# Molecular recognition of an arsenate reductase family protein by a minibinder

Target, an arsenate reductase family protein from Amygdalobacter indicium: MTLYAYRACSTCRRAEKWLQEHQIDYNFVSVKTANLQTSDIVRWQKLSNLPLKRFFNTSGQVYRRLNLKDKLATLTEDEQRQILISDGMLLKRPILVAENFVLVGFQEAEWAAKLDKLA

Starting binder, 68 residues: SESEEEKEIKEIRREFKKNKKAVKMLKELKKQGKSKEEVKKILKGHADELDMEADEIDFFVDEFMDED

Here is the predicted structure of the unmutated complex.
Amino acid sequence: MTLYAYRACSTCRRAEKWLQEHQIDYNFVSVKTANLQTSDIVRWQKLSNLPLKRFFNTSGQVYRRLNLKDKLATLTEDEQRQILISDGMLLKRPILVAENFVLVGFQEAEWAAKLDKLA
Amino acid sequence: SESEEEKEIKEIRREFKKNKKAVKMLKELKKQGKSKEEVKKILKGHADELDMEADEIDFFVDEFMDED
Repeated sequence: MTLYAYRACSTCRRAEKWLQEHQIDYNFVSVKTANLQTSDIVRWQKLSNLPLKRFFNTSGQVYRRLNLKDKLATLTEDEQRQILISDGMLLKRPILVAENFVLVGFQEAEWAAKLDKLA
Repeated sequence: SESEEEKEIKEIRREFKKNKKAVKMLKELKKQGKSKEEVKKILKGHADELDMEADEIDFFVDEFMDED
């Protein structure tokens, strides 16, 4: 499993601590240095069954600076994905990517429910 | 040698120190005797002005509050 995260993010630190306490192995990839393609986002949308908007870091400074709150609705999903991968600080974090599921954002109950099925 | 995590944290700390407004506000609030939790709440109220996210402000306060 790969954890896409940011070291200066308190939610990401809580997620890492949770995974470590539950003895779950993962590879850490920084969202700032991840080399993502739009095809990765398409795959993650399918595996998470989440809408594309859930992948945006809406509390982020880049999101606000680009005025994406008003702009995204005027764009196709492919255009939105291109924007999303253009700056790692636009990506919602953490994201846990497994072979057959993707979790977006850290919610302890959701992560426990998904990862108990791997036990 | 230094772990990848340690190298990344050092780089992030260097970047945060360049935010002169955030550093100045942290030092002023510390001088006023504010706690870490109070400083976090106050800085989050200024997140747009500081160009920082809430999670970054938590990290910033945790890393720099004890240095002075």

The site on the target combines a loop running from Y6 to C9 with a patch containing N57, G60, Q61 and the arginines R64, R65 and R93. The binder's first helix lies against target R7 and A8, while its third helix, fourth helix and the acidic loop between them cover the rest. All structures and binding effects described here are computational predictions, with no experimental measurement behind them.

Each design is made from the best so far, called the baseline, and compared with it.

## 1. E53->D

Against the target, the E53->D variant is predicted to perform better than the baseline. The shorter loop residue keeps glutamate's hydrogen bond to target N57, contact with G60 and salt bridge to R93. It adds a hydrogen bond to the Q61 backbone, and binder D48 also bonds to Q61. Aspartate appears to seat the carboxylate more snugly, and it is carried forward.

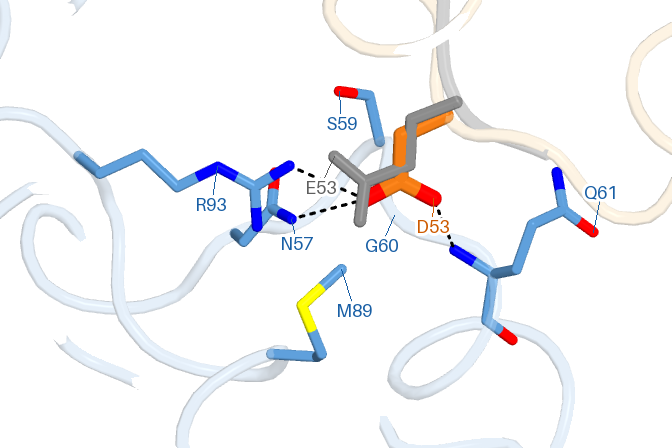
E53->D near target N57, G60, Q61 and R93, with the old side chain gray, the new one orange and target residues blue. Dashes in these pictures mark polar contacts in a single prediction; the text counts only contacts that most of the models share.

## 2. A47->S and D48->K

Modeling suggests that, upon A47->S and D48->K in helix 3, the binder loses affinity. Serine, like alanine, only grazes target Q61. Lysine gives up aspartate's bonds to Q61 and R64, and binder D53 loses its hydrogen bonds to N57 and Q61. A positive charge near R64 is a plausible cause, though the two mutations are not separated. The baseline stands.

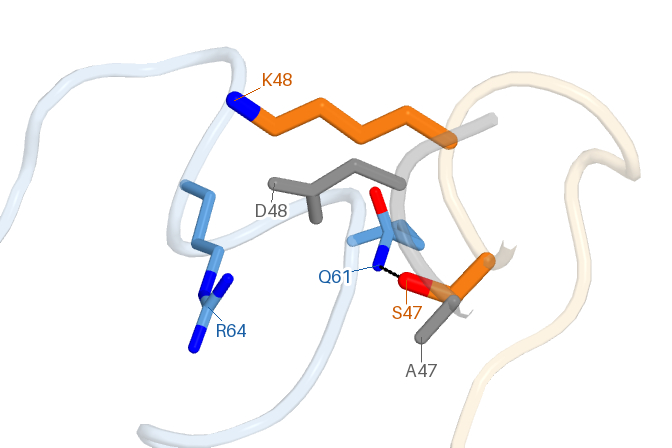
A47->S and D48->K beside target Q61 and R64.

## 3. E56->D

E56->D renders the binder much less potent in predicted binding. Glutamate, in helix 4, rests against target Y6 and hydrogen-bonds to it; with aspartate, no reliable binding arrangement emerges. The charge is unchanged, which suggests that reach matters here. E56 stays.

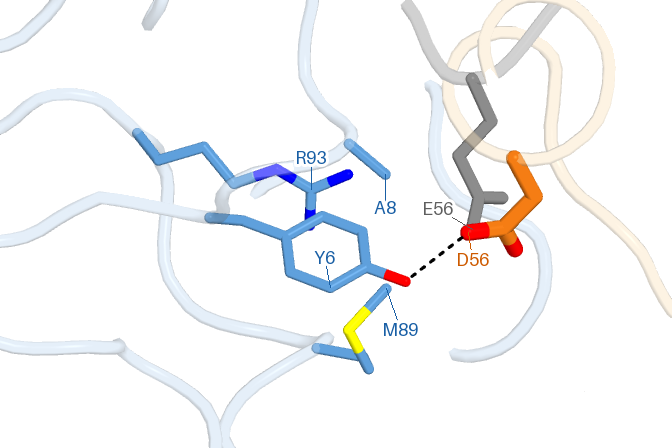
E56->D near target Y6, A8, M89 and R93.

## 4. E5->L and I12->D

The variant with E5->L and I12->D in helix 1 is expected to perform worse than the baseline, and its placement on the target is uncertain. The mutations remove a salt bridge to target R7 and a nonpolar side chain touching R7 and A8. Putting a charge into that nonpolar contact may be costly, but either change could contribute. Neither is kept.

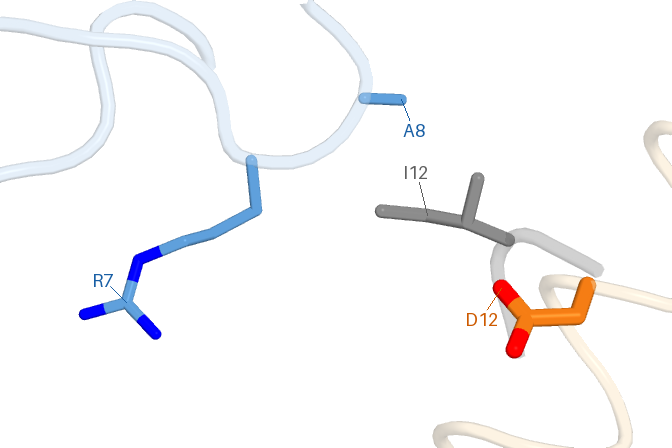
I12->D beside target R7 and A8.

## 5. D53->T

Upon D53->T, modeled affinity falls sharply, and the complex has no dependable geometry. Threonine can hydrogen-bond but cannot replace the salt bridge to target R93. Both acids tried here make that bridge, so the carboxylate is probably central to this loop's fit. D53 remains.

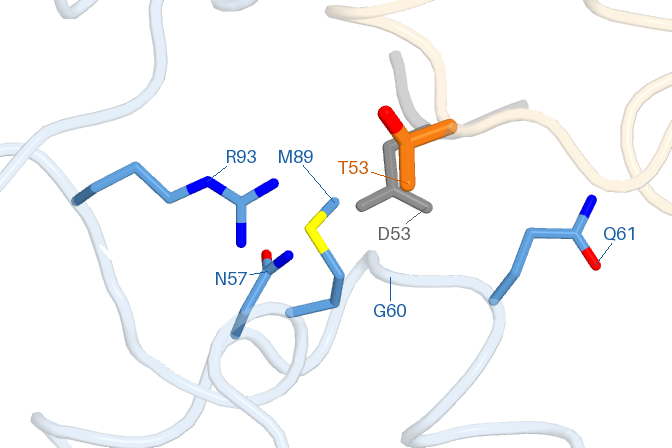
D53->T amid target N57, G60, Q61 and R93.

## 6. E56->A

E56->A makes the binder a far weaker predicted partner for the target. Alanine cannot hydrogen-bond to target Y6 and offers little surface to its ring, and again no clear bound arrangement results. The mutation is discarded.

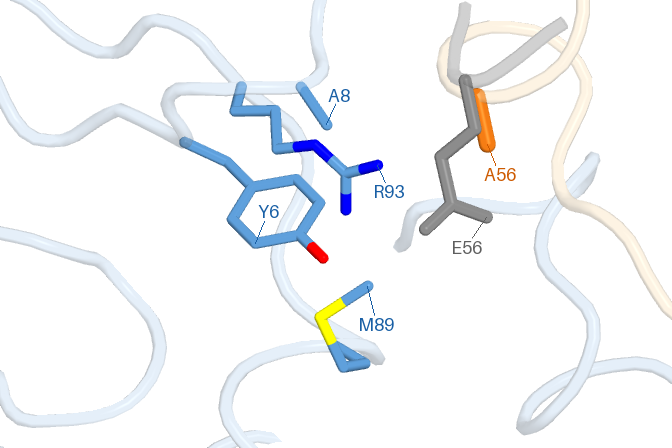
E56->A near target Y6, A8, M89 and R93.

## 7. L43->M and A54->K

Against the target, the variant with L43->M and A54->K is computed to outperform the baseline. Neither position, in helices 3 and 4 respectively, touches the target consistently before or after, so contacts do not explain the gain. Both mutations join the baseline.

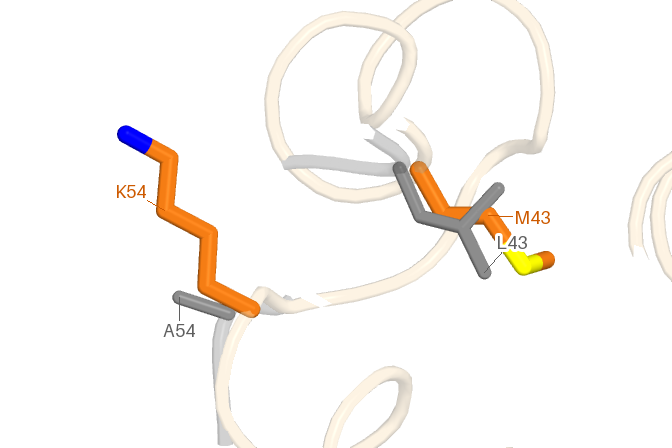
L43->M and A54->K, with no target residue close enough to show.

## 8. A47->L and D51->E

Modeling suggests that A47->L with D51->E costs the binder affinity. Leucine adds contact with target R64 and a backbone hydrogen bond to Q61. The lengthened loop residue 51, however, loses its salt bridge to R65 and merely brushes Q61. That loss may outweigh the new contacts, or leucine may itself fit poorly. The baseline is unchanged.

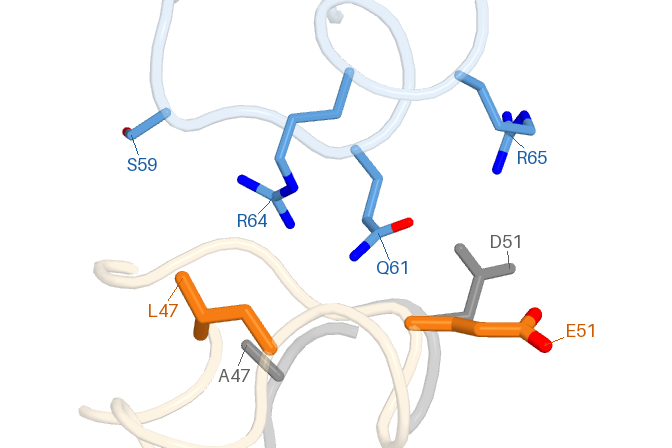
A47->L and D51->E near target Q61, R64 and R65.

## 9. F16->L and D48->N

F16->L and D48->N together render the binder more potent in predicted binding. Asparagine keeps the hydrogen bond to target Q61 and trades the R64 salt bridge for a hydrogen bond and close contact, so a charge seems dispensable here. Residue 16, in helix 1, lets go of target A8. Binder I12 gains contact with Y6, while D58 loses target S10 and F59 loses R7. The credit cannot be divided, and both mutations are kept.

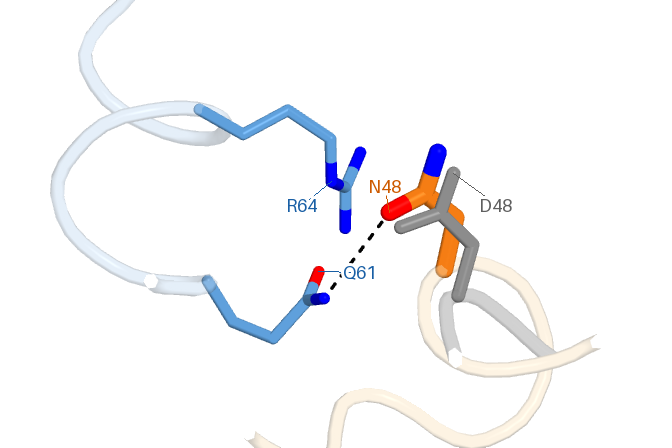
D48->N beside target Q61 and R64.

## 10. E11->A

The E11->A variant is predicted to perform on par with the baseline. This helix 1 position has no lasting target contact with either side chain. Nearby, binder E8 picks up target F28 and I9 picks up R7, while E5 loses its R7 salt bridge. With no net gain, E11 is retained.

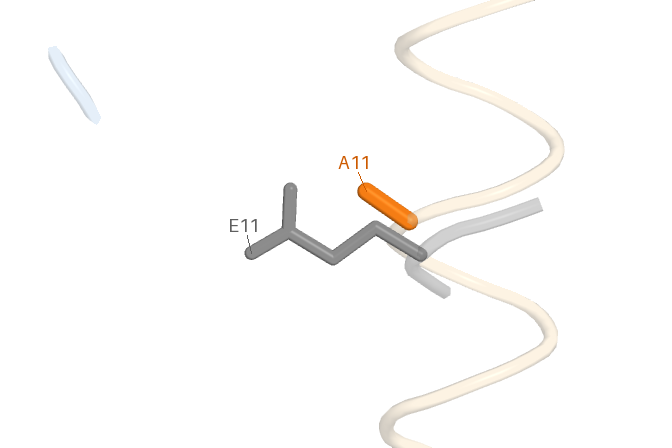
E11->A, with no target residue within drawing range.

## 11. A47->V

Upon A47->V, the modeled binder loses affinity. Valine skims target Q61 just as alanine does, but the backbone hydrogen bond from binder M52 to Q61 disappears. A larger side chain, branched and less suited to a helix, may disturb the adjoining loop. Alanine stays.

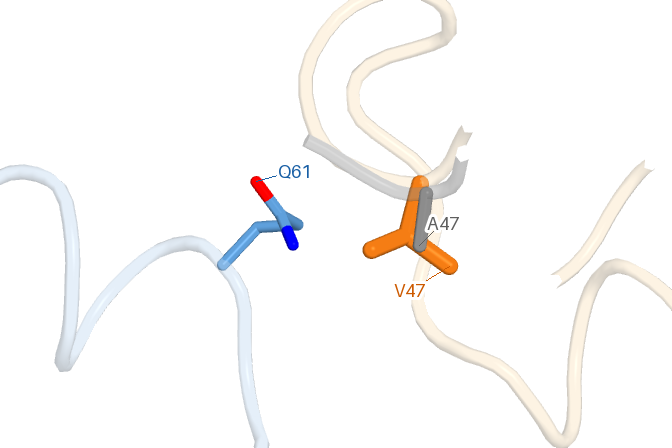
A47->V beside target Q61.

## 12. D53->E

The reversal D53->E leaves the binder less potent in the prediction. Glutamate keeps all of aspartate's contacts, including the bond to the target Q61 backbone, and also touches M89. That bond alone therefore cannot explain aspartate's advantage, which may lie in its shorter, less flexible side chain. D53 is kept.

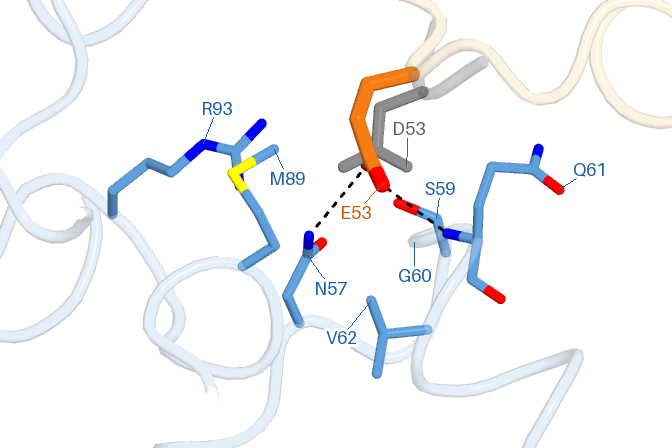
D53->E among target N57, G60, Q61, M89 and R93.

## 13. D55->Y

Against the target, the D55->Y variant is expected to perform far worse than the baseline, with no trustworthy bound position. In the baseline, this helix 4 aspartate sits against target C9 and forms a second salt bridge to R93. Tyrosine removes the charge and adds bulk, and either could spoil the fit. The mutation is dropped.

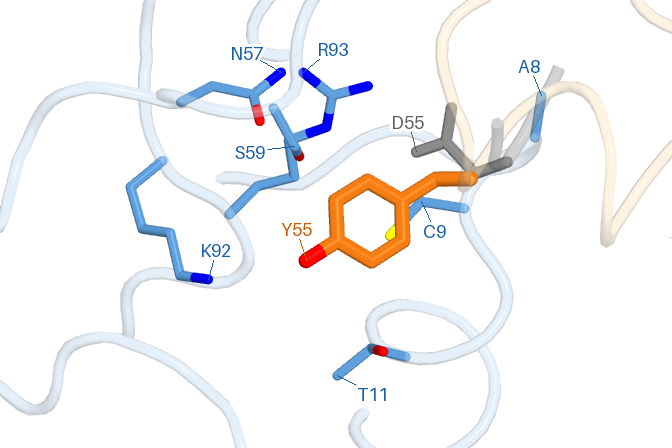
D55->Y near target C9, T11 and R93.

## 14. E5->L and E8->D

Modeling suggests that, upon E5->L and E8->D, the binder gains affinity. Both helix 1 residues still lie against target R7. Leucine forfeits one salt bridge, while aspartate preserves the other with a shorter side chain. One acid thus appears sufficient for this arginine, and the pair enters the baseline.

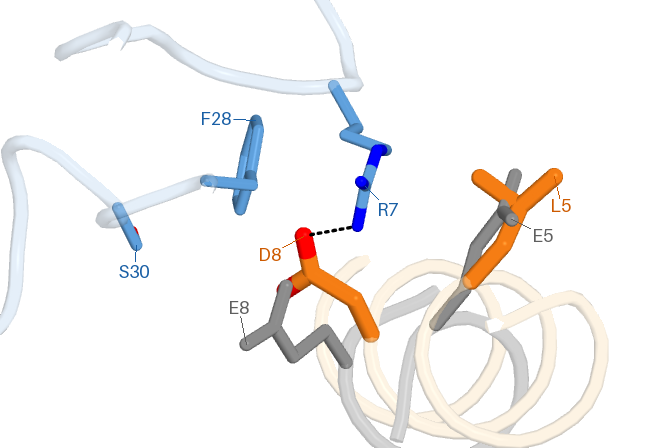
E5->L and E8->D near target R7, F28 and S30.

## 15. L5->E

L5->E renders the binder more potent in predicted binding and is carried forward. The restored glutamate touches target R7 without regaining its salt bridge, and lies near the like-charged target E16, so contacts do not account for the improvement. This design differs from design 9 only by E8->D, which isolates that mutation as beneficial.

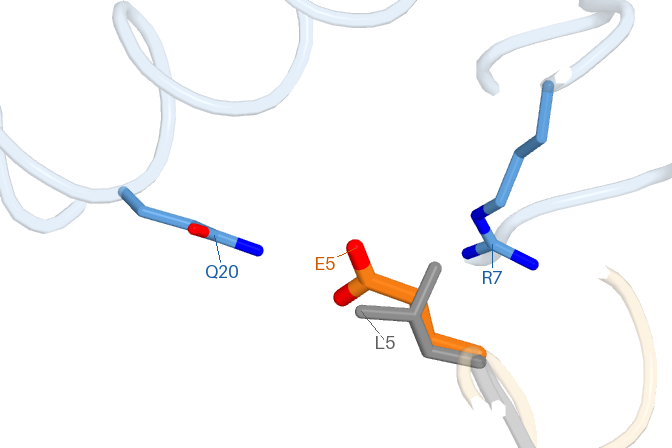
L5->E near target R7 and Q20.

## 16. D8->Y and E56->I

The variant with D8->Y and E56->I is computed to perform far worse than the baseline. Tyrosine spreads over target Y6, R7 and F28 and hydrogen-bonds to S30, but loses the R7 salt bridge. Isoleucine touches Y6 without hydrogen-bonding to it, and binder M52 loses its bond to Q61. New contacts with target A8 and S10 do not compensate. Earlier results make position 56 a likely contributor, and both mutations are rejected.

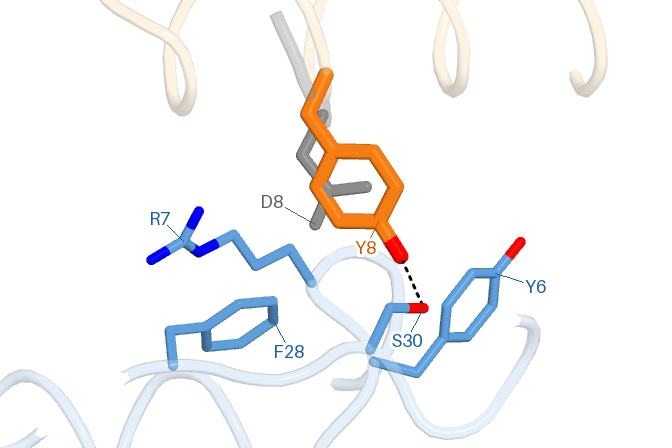
D8->Y near target Y6, R7, F28 and S30.

## 17. D51->P and D55->N

Upon D51->P and D55->N, modeled affinity drops steeply. Proline rests on target Q61 but cannot pair with R65. Asparagine stays against C9 and hydrogen-bonds to S10, but loses the R93 salt bridge. Binder N48 also loses its hydrogen bond to R64, although E5 regains its bridge to R7. Removing two acids from an arginine-rich surface is a likely cause, and proline may also constrain the loop. The baseline holds.

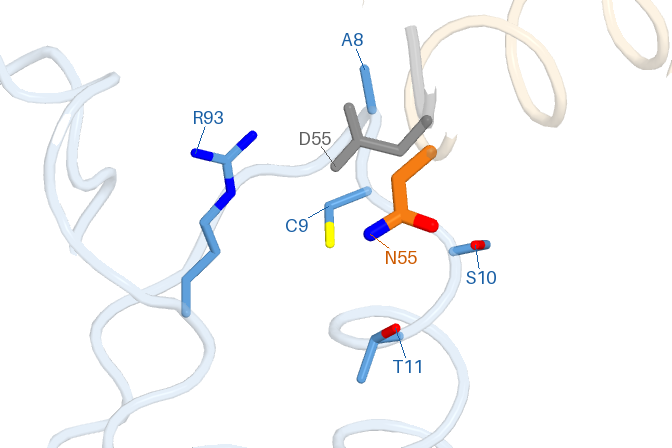
D55->N near target C9, S10 and R93.

## 18. E56->Y

E56->Y renders the binder much less potent in predicted binding, and no convincing complex forms. Although tyrosine offers a ring and a hydroxyl, it apparently cannot reproduce glutamate's fit against target Y6. Taken with the aspartate, alanine and isoleucine variants, this points to a need for a carboxylate at the right distance. E56 remains.

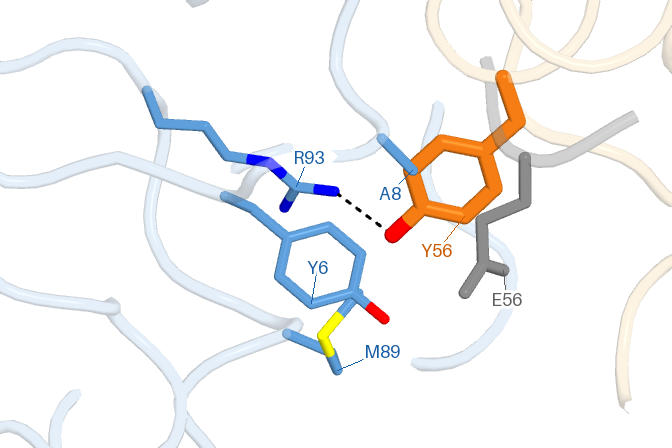
E56->Y near target Y6, A8, M89 and R93.

## The resulting binder

Design 15 is the best overall, with a confidently modeled interface and far better predicted binding than the start. It carries E8->D, F16->L, L43->M, D48->N, E53->D and A54->K.

Final sequence: SESEEEKDIKEIRRELKKNKKAVKMLKELKKQGKSKEEVKKIMKGHANELDMDKDEIDFFVDEFMDED

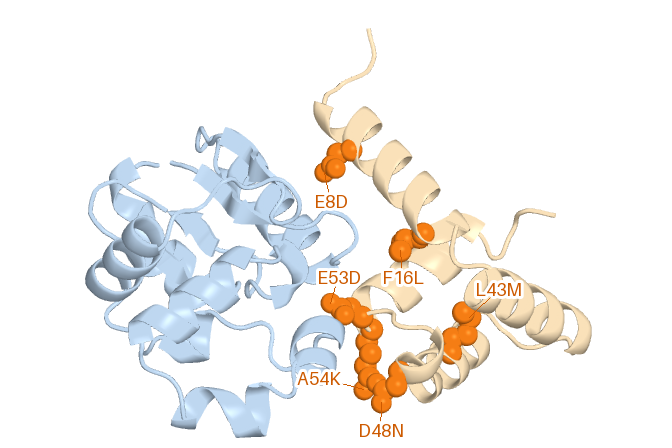
The final complex, with the target pale blue, the binder pale orange and side chains that differ from the start as orange spheres.

## What the target asks of a binder

The predictions favor acidic side chains of particular lengths. Binder position 53 does best with aspartate, which links target N57, Q61 and R93, and position 56 needs glutamate against Y6. Aspartate is also favored at 8, facing R7, and at 55, facing R93. Aspartate at 51 pairs with R65, though its replacements are tested only alongside other mutations.

Around these acids, the favored design has a neutral hydrogen-bonding asparagine at 48 for target Q61 and R64, a small alanine at 47, and a backbone bond from M52 to Q61. Binder E5, I9, I12 and F59 cover the target's Y6 to A8 stretch.

The predictions argue against replacing E56, removing the charge at 53 or 55, or enlarging residue 47. Less certainly, they disfavor lysine at 48, aspartate at 12 and tyrosine at 8. On this surface, added contacts appear to be a poor exchange for a well-placed carboxylate.